Minibinder design against a Lyngbya confervoides thioredoxin family protein

A loop tryptophan, just ahead of the cysteine pair, marks the site on this thioredoxin family protein from Lyngbya confervoides. Nearby are a helical stretch presenting aspartate, leucine and arginine, and a second loop carrying a lysine. Every structure and binding outcome described here is a computational prediction, and none has been measured.

Target sequence: MPVLVSFWAPWCGLCRIVEPMLQQFHATSAPALKLVKINADENLSLARLYQLKSIPALFLFVQGELVYRQDLLGDRHHIQASLAELVNCLGLVAR

Starting binder: GISKNSPEYQDIKLYVMWRTNAPDGKFTKEQIEKAKKFIENHPVFKKSKKLREAFKELAKEYL

The two are predicted to dock like this:
């Protein structure tokens, strides 16, 4: 089962835009994946493990392996582009 | 002293990168001063002596 991880934090304004976009994406394009939201402020060891450079960030895991990451999301346009890339990644993995 | 290779130093550096929009890990003095306020008011960091000491070590390079 693919797992999409969204890293967020309470101080992150763009994260409020990401959440409804992820909910719509999950419902319409990728209902079979598991969506996980992680508060990076409370999970510093995970952020360190992946050297997370910016919040928000989107990571896709398939069978425990990281197959897609984007942690330089600056605006709605970057988020939309990342979701389009995720559709492609999920299509390749489903094969 | 806190080593620059310690998990606490690495954690603090990442947090400062996020809060000051400096993903390359290079900071100005003004960014470090801004980050100091975020650290002092953070529920987790204000309770951890090691994380606060790590921030002081990071700040020495820029102040």
């Amino acid at each position: 089962m693919p797992v999409l991880v969204s890293f967020w934090a309470p101080w992150c304004g763009l994260c409020r835009i990401v959440e409804p976009m992820l909910q719509q994406f999950h419902a319409t394009s990728a209902p079979a994946l598991k969506l996980v939201k992680i508060n990076a402020d409370e999970n510093l060891s995970l952020a360190r493990l992946y050297q997370l450079k910016s919040i928000p960030a989107l990571f896709l895991f398939v069978q425990g392996e990281l197959v897609y990451r984007q942690d330089l999301l600056g605006d709605r346009h970057h988020i939309q582009a990342s979701l389009a890339e995720l559709v492609n990644c999920l299509g390749l993995v489903a094969r | 002293g806190i080593s620059k290779n310690s998990p606490e130093y690495q954690d603090i550096k990442l947090y400062v990168m996020w809060r000051t929009n400096a993903p390359d890990g290079k900071f100005t003095k003004e960014q470090i001063e801004k980050a100091k306020k975020f650290i002092e008011n953070h529920p987790v960091f204000k309770k951890s002596k090691k994380l606060r000491e790590a921030f002081k070590e990071l700040a020495k390079e820029y102040l």

The starting binder meets the target mainly through its first helix, with further contacts from its loops. Each variant makes one or more swaps in the template, meaning the best design so far, and is judged against it.

1. P7→E/Y15→F sends computed binding sharply down. In the template's first helix, P7 rests against target R48, while Y15 only grazes target W11 and D41. The variant cannot be placed reliably on the target. Replacing the proline ring with a charged side chain could be responsible, as could removing the tyrosine hydroxyl, and the two cannot be separated.

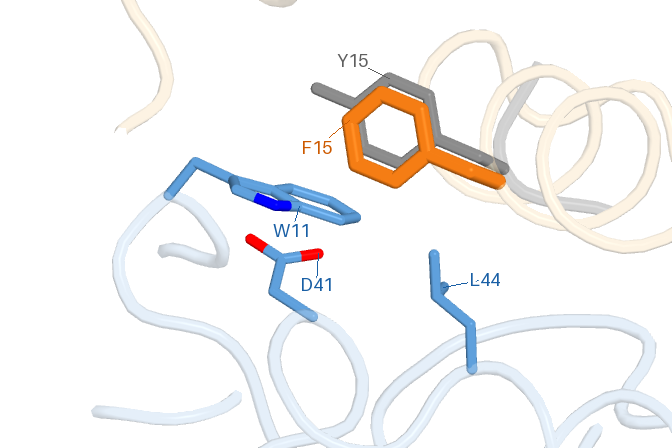
The Y15→F swap beside target W11, D41 and L44, with the old side chain in gray, the new one in orange and target residues in blue. Here and below, any dashes link polar atoms that lie close in one sampled model; the text counts only contacts that most of the models share.

2. With R19→Q, computed binding drops steeply. Binder R19, on the first helix, lies against target W11, and with glutamine there the prediction settles on no dependable arrangement. Arginine offers an indole ring both a long contact surface and a flat, positively charged group, so the shorter, neutral glutamine is plausibly a poor substitute.

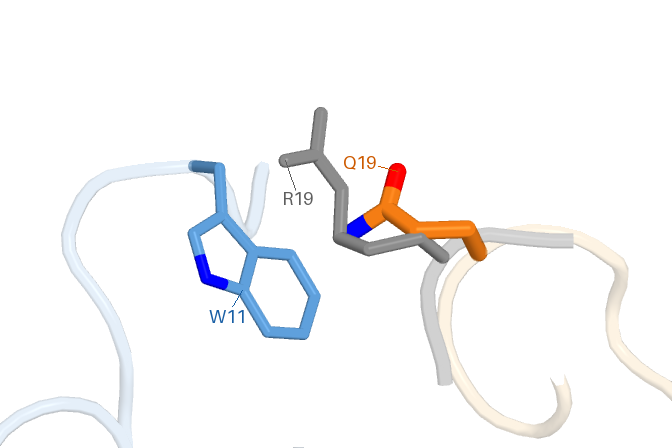
The R19→Q swap next to target W11.

3. D11→K/R19→E takes computed binding far down. Binder D11, also on the first helix, touches target L44 and forms a salt bridge with target R48. Lysine would put a positive charge opposite that arginine, while glutamate would remove the cation beside target W11. No trustworthy complex emerges, and either charge reversal could be the cause.

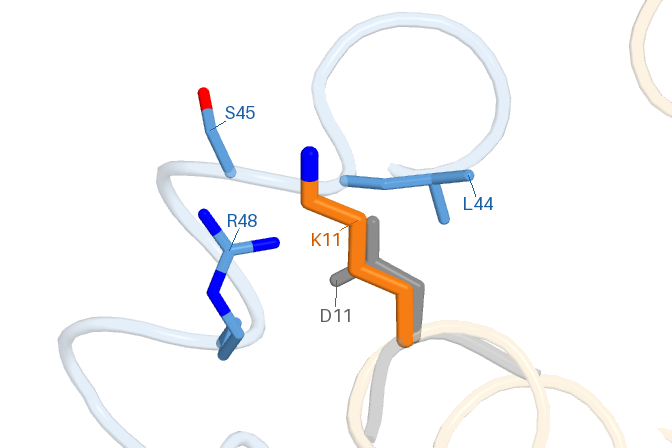
The D11→K swap, overlaid on the template's pose, with target L44, S45 and R48.

4. For D11→E/V44→Y, computed binding falls a long way. The binder's placement becomes uncertain, so no new contacts can be read. Glutamate keeps the charge that pairs with target R48, but its extra length may spoil the geometry. Alternatively, tyrosine may be too bulky to replace binder V44, a loop residue with no consistent target contact.

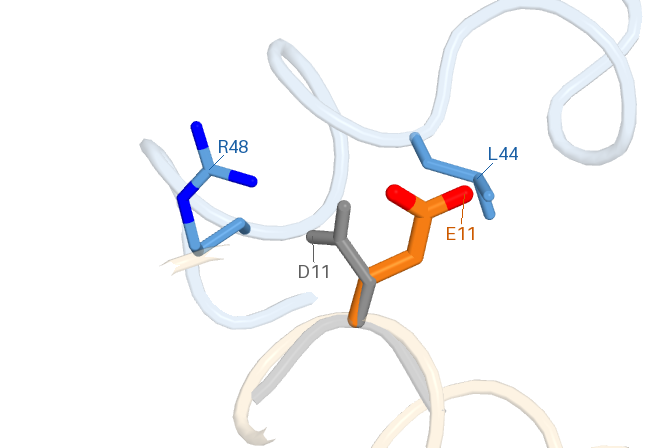
The D11→E swap, superimposed on the template's pose, near target L44 and R48.

5. F45→L leaves computed binding about level, and the template is kept. Binder F45 reaches from a loop to target L44, whereas leucine only brushes that residue and target D41. Binder Y15 gains contact with target D41, while binder L14 and P23 lose target Q51 and L72, respectively. The phenyl ring appears dispensable here, perhaps because the interface adjusts around it.

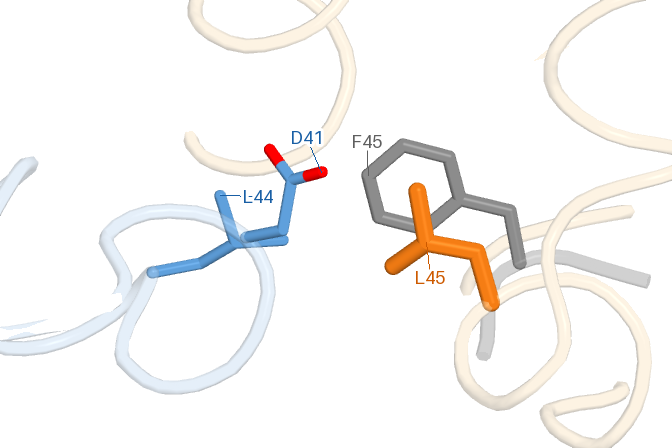
The F45→L swap beside target D41 and L44.

6. After D11→Q, computed binding goes down. Glutamine still touches target R48, but gives up the salt bridge and the contact with target L44. Binder Q10 and L14 also come away from target R48, and binder W18 loses its hydrogen bond to the backbone of target L52. New contacts from binder Y15 and H42 do not compensate, suggesting that the aspartate helps position the whole helix.

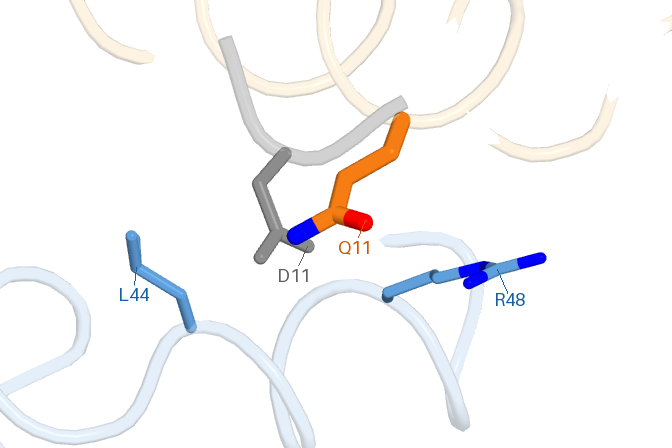
The D11→Q swap with target L44 and R48.

7. P23→S/V44→A lowers computed binding. Binder P23, in the loop after the first helix, sits against target K53 and L72, but serine keeps only a glancing contact with K53. Binder L14 loses target Q51, and binder M17 loses target K53. Binder position 44 has no lasting contact before or after, so the missing proline is the more obvious suspect, though neither swap is isolated.

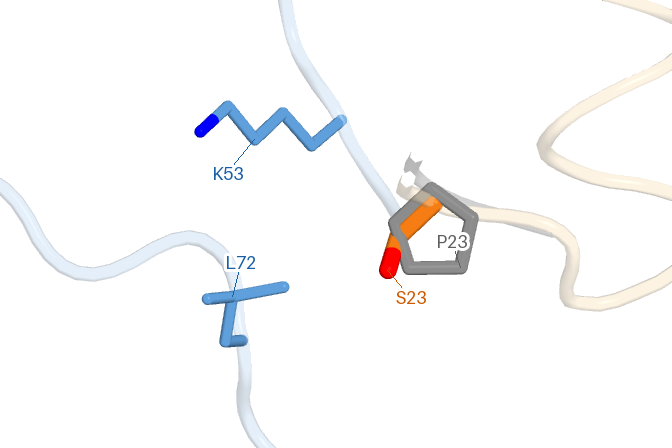
The P23→S swap near target K53 and L72.

8. With Q10→R, computed binding declines. Binder Q10 leans on target R48 from the first helix. Arginine preserves that contact but brings two positive charges close together, and binder L14 slips off target Q51. Repulsion is the likely cost.

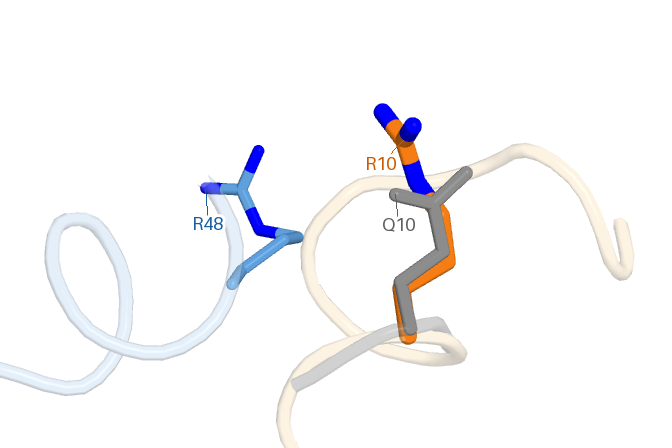
The Q10→R swap next to target R48.

9. L14→E brings a large fall in computed binding. Binder L14, midway along the first helix, lies across target R48 and Q51, and the variant has no reliable docked position. An acid might look attractive near arginine, but the leucine probably covers the nonpolar stems of these side chains, where partly burying a carboxylate would be costly.

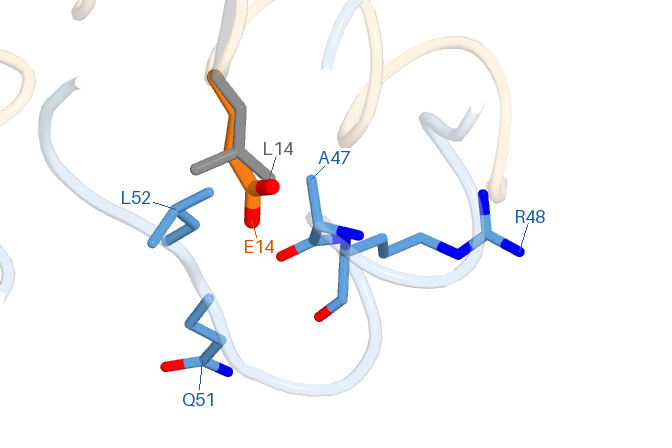
The L14→E swap, overlaid on the template's pose, among target A47, R48, Q51 and L52.

10. Under D11→Q/R19→F, computed binding plunges. The swaps remove the charge paired with target R48 and the arginine lying on target W11, and the complex is no longer predicted with confidence. D11→Q alone does less harm, which suggests that phenylalanine adds to the damage even though aromatic rings can stack on tryptophan.

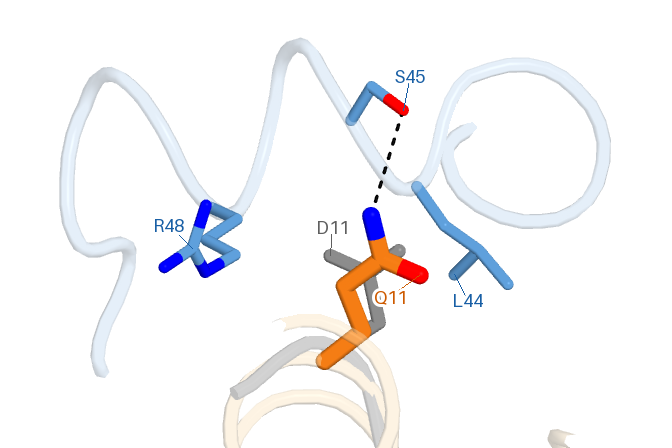
The D11→Q swap beside target L44, S45 and R48.

11. R19→E by itself drives computed binding far down. The prediction again finds no dependable way to seat the binder. A carboxylate is shorter than the arginine it replaces and poorly matched to the electron-rich face of target W11, which may explain the loss. This swap can evidently do severe damage without the D11→K that accompanies it in variant 3.

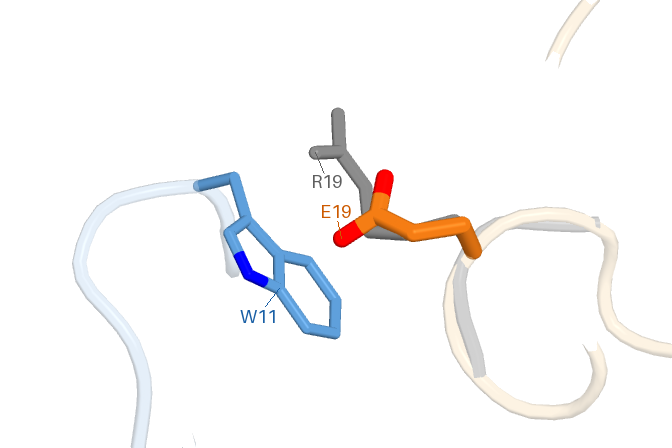
The R19→E swap, placed on the template's pose, next to target W11.

12. With Q10→V/V44→I, computed binding goes up, and this variant becomes the template. Binder V10 keeps the glutamine's contact with target R48, using a compact nonpolar side chain. Binder I44 just reaches target D41 and E42, where valine made no regular contact. Better packing at either position could account for the gain, but the contacts change little and do not say which swap matters.

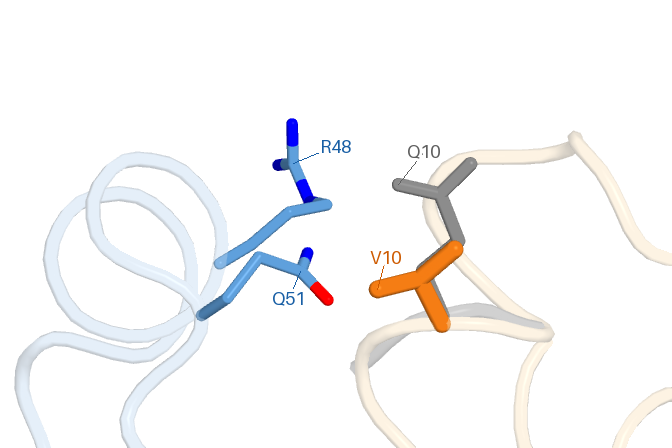
The Q10→V swap near target R48 and Q51.

13. R19→K moves computed binding down from the new template. Lysine still lies against target W11, and binder Y15 gains hydrogen bonds to target W11 and D41. However, binder W18 loses target I55 and binder F45 loses target L44. Lysine is the least damaging replacement tried here, so positive charge probably helps, with arginine's broad, flat end supplying something more.

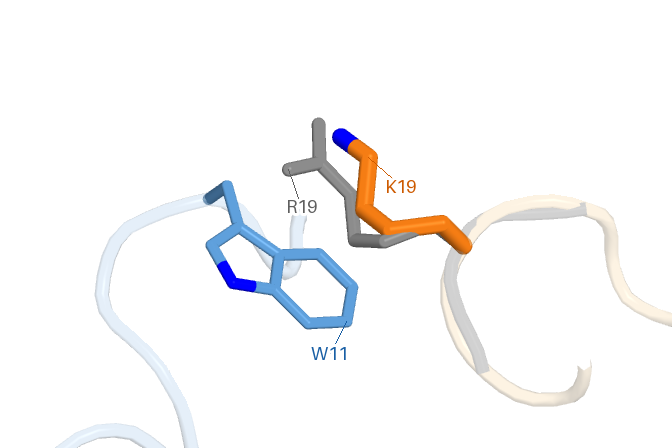
The R19→K swap beside target W11.

14. For M17→R/F45→Y, computed binding decreases. Binder M17, on the first helix, rests on target K53, while arginine only skims target Q51, L52 and K53, possibly repelled by the lysine. Binder Y45 keeps target L44 and adds hydrogen bonds to the side chain and backbone of target D41. Meanwhile, binder P7 loses target R48 and binder W18 loses target K53. The added bonds do not rescue the pair, and neither swap can be blamed alone.

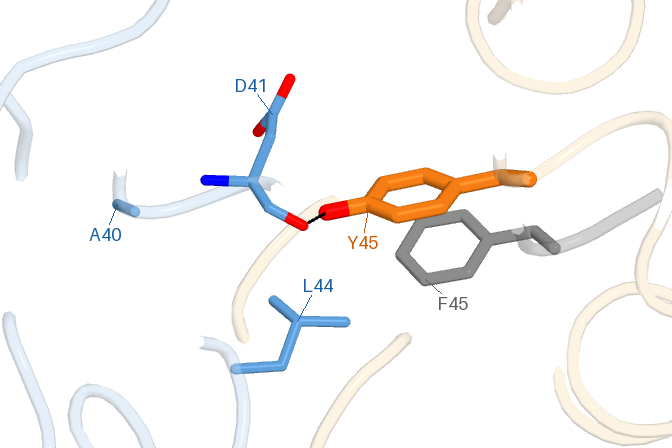
The F45→Y swap with target A40, D41 and L44.

15. W18→Y raises computed binding and is carried into the template. From the first helix, binder W18 spans target W11, A40, L44, A47 and L52 through I55, with a hydrogen bond to the L52 backbone. Tyrosine keeps target W11, A40, S54 and I55, and hydrogen bonds instead to target D41 and the A40 backbone. Binder H42 gives up its own bond to target D41. A well-placed hydroxyl seems to outweigh the larger ring's wider coverage.

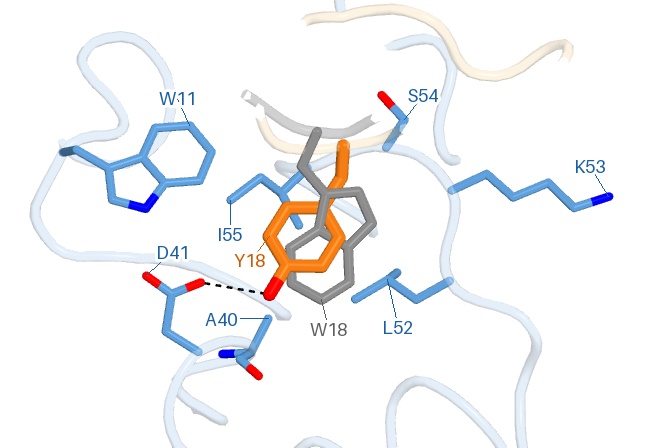
The W18→Y swap among target W11, A40, D41 and L52 through I55.

16. After F38→D, computed binding rises, and the variant becomes the template. Binder position 38, on the second helix, makes no sustained target contact with either side chain. Elsewhere, binder Y15 and F45 settle against target D41 and binder H42 regains its hydrogen bond there, while binder Y18 loses its bond to the target A40 backbone. The effect is presumably indirect, and the contacts do not show how it arises.

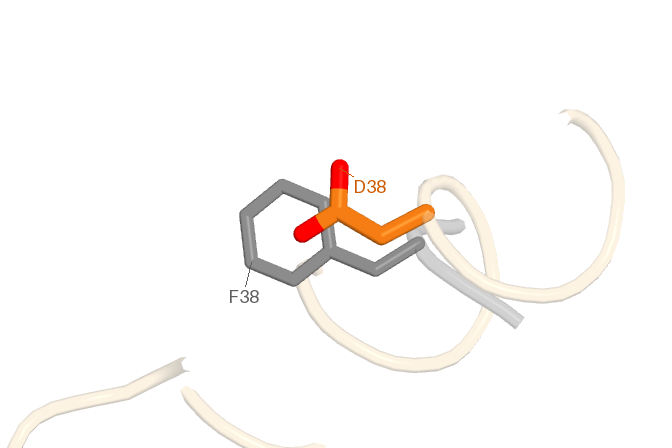
The F38→D swap, with no target residue near enough to draw.

The best design overall is variant 16, which carries Q10→V/W18→Y/F38→D/V44→I. Its computed binding is far above that of the starting binder, and its interface is predicted with confidence.

Final binder: GISKNSPEYVDIKLYVMYRTNAPDGKFTKEQIEKAKKDIENHPIFKKSKKLREAFKELAKEYL

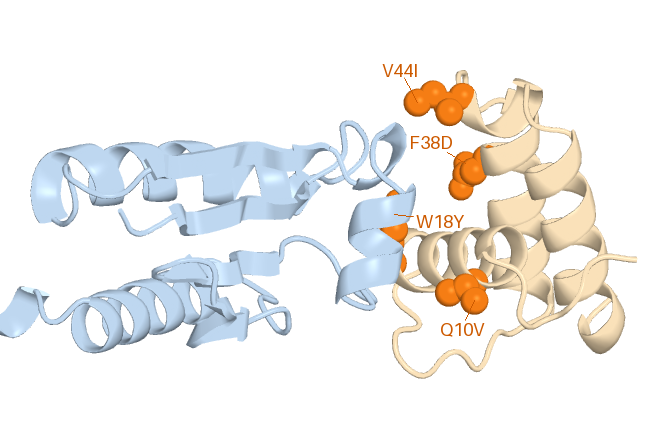
The whole final complex, with the target in pale blue, the binder in pale orange and the side chains that differ from the start as orange spheres.

The predictions favor a binder whose first helix carries the interface through D11, L14, Y18 and R19. Around target R48, they favor aspartate at binder position 11 for the salt bridge, flanked by leucine at 14 and an uncharged residue such as valine at 10. Against target W11, they prefer arginine at binder position 19 to every alternative tried, including lysine. At binder position 18, they favor tyrosine, whose ring fits among target W11, A40, S54 and I55 and whose hydroxyl, in the final model, bonds to both the side chain and backbone of target D41.

Around that core, binder Y15, H42 and F45 gather on target D41, binder I44 meets target E42, and binder F45 and L51 cover target L44. Leucine is tolerated at binder position 45, and aspartate is preferred to phenylalanine at 38, away from the interface. Binder M17 and P23 give target K53 nonpolar neighbors and look worth keeping, although both are tested only in paired swaps. The predictions argue against adding positive charge near target R48, neutralizing binder D11, or placing an acid at binder position 14 or 19.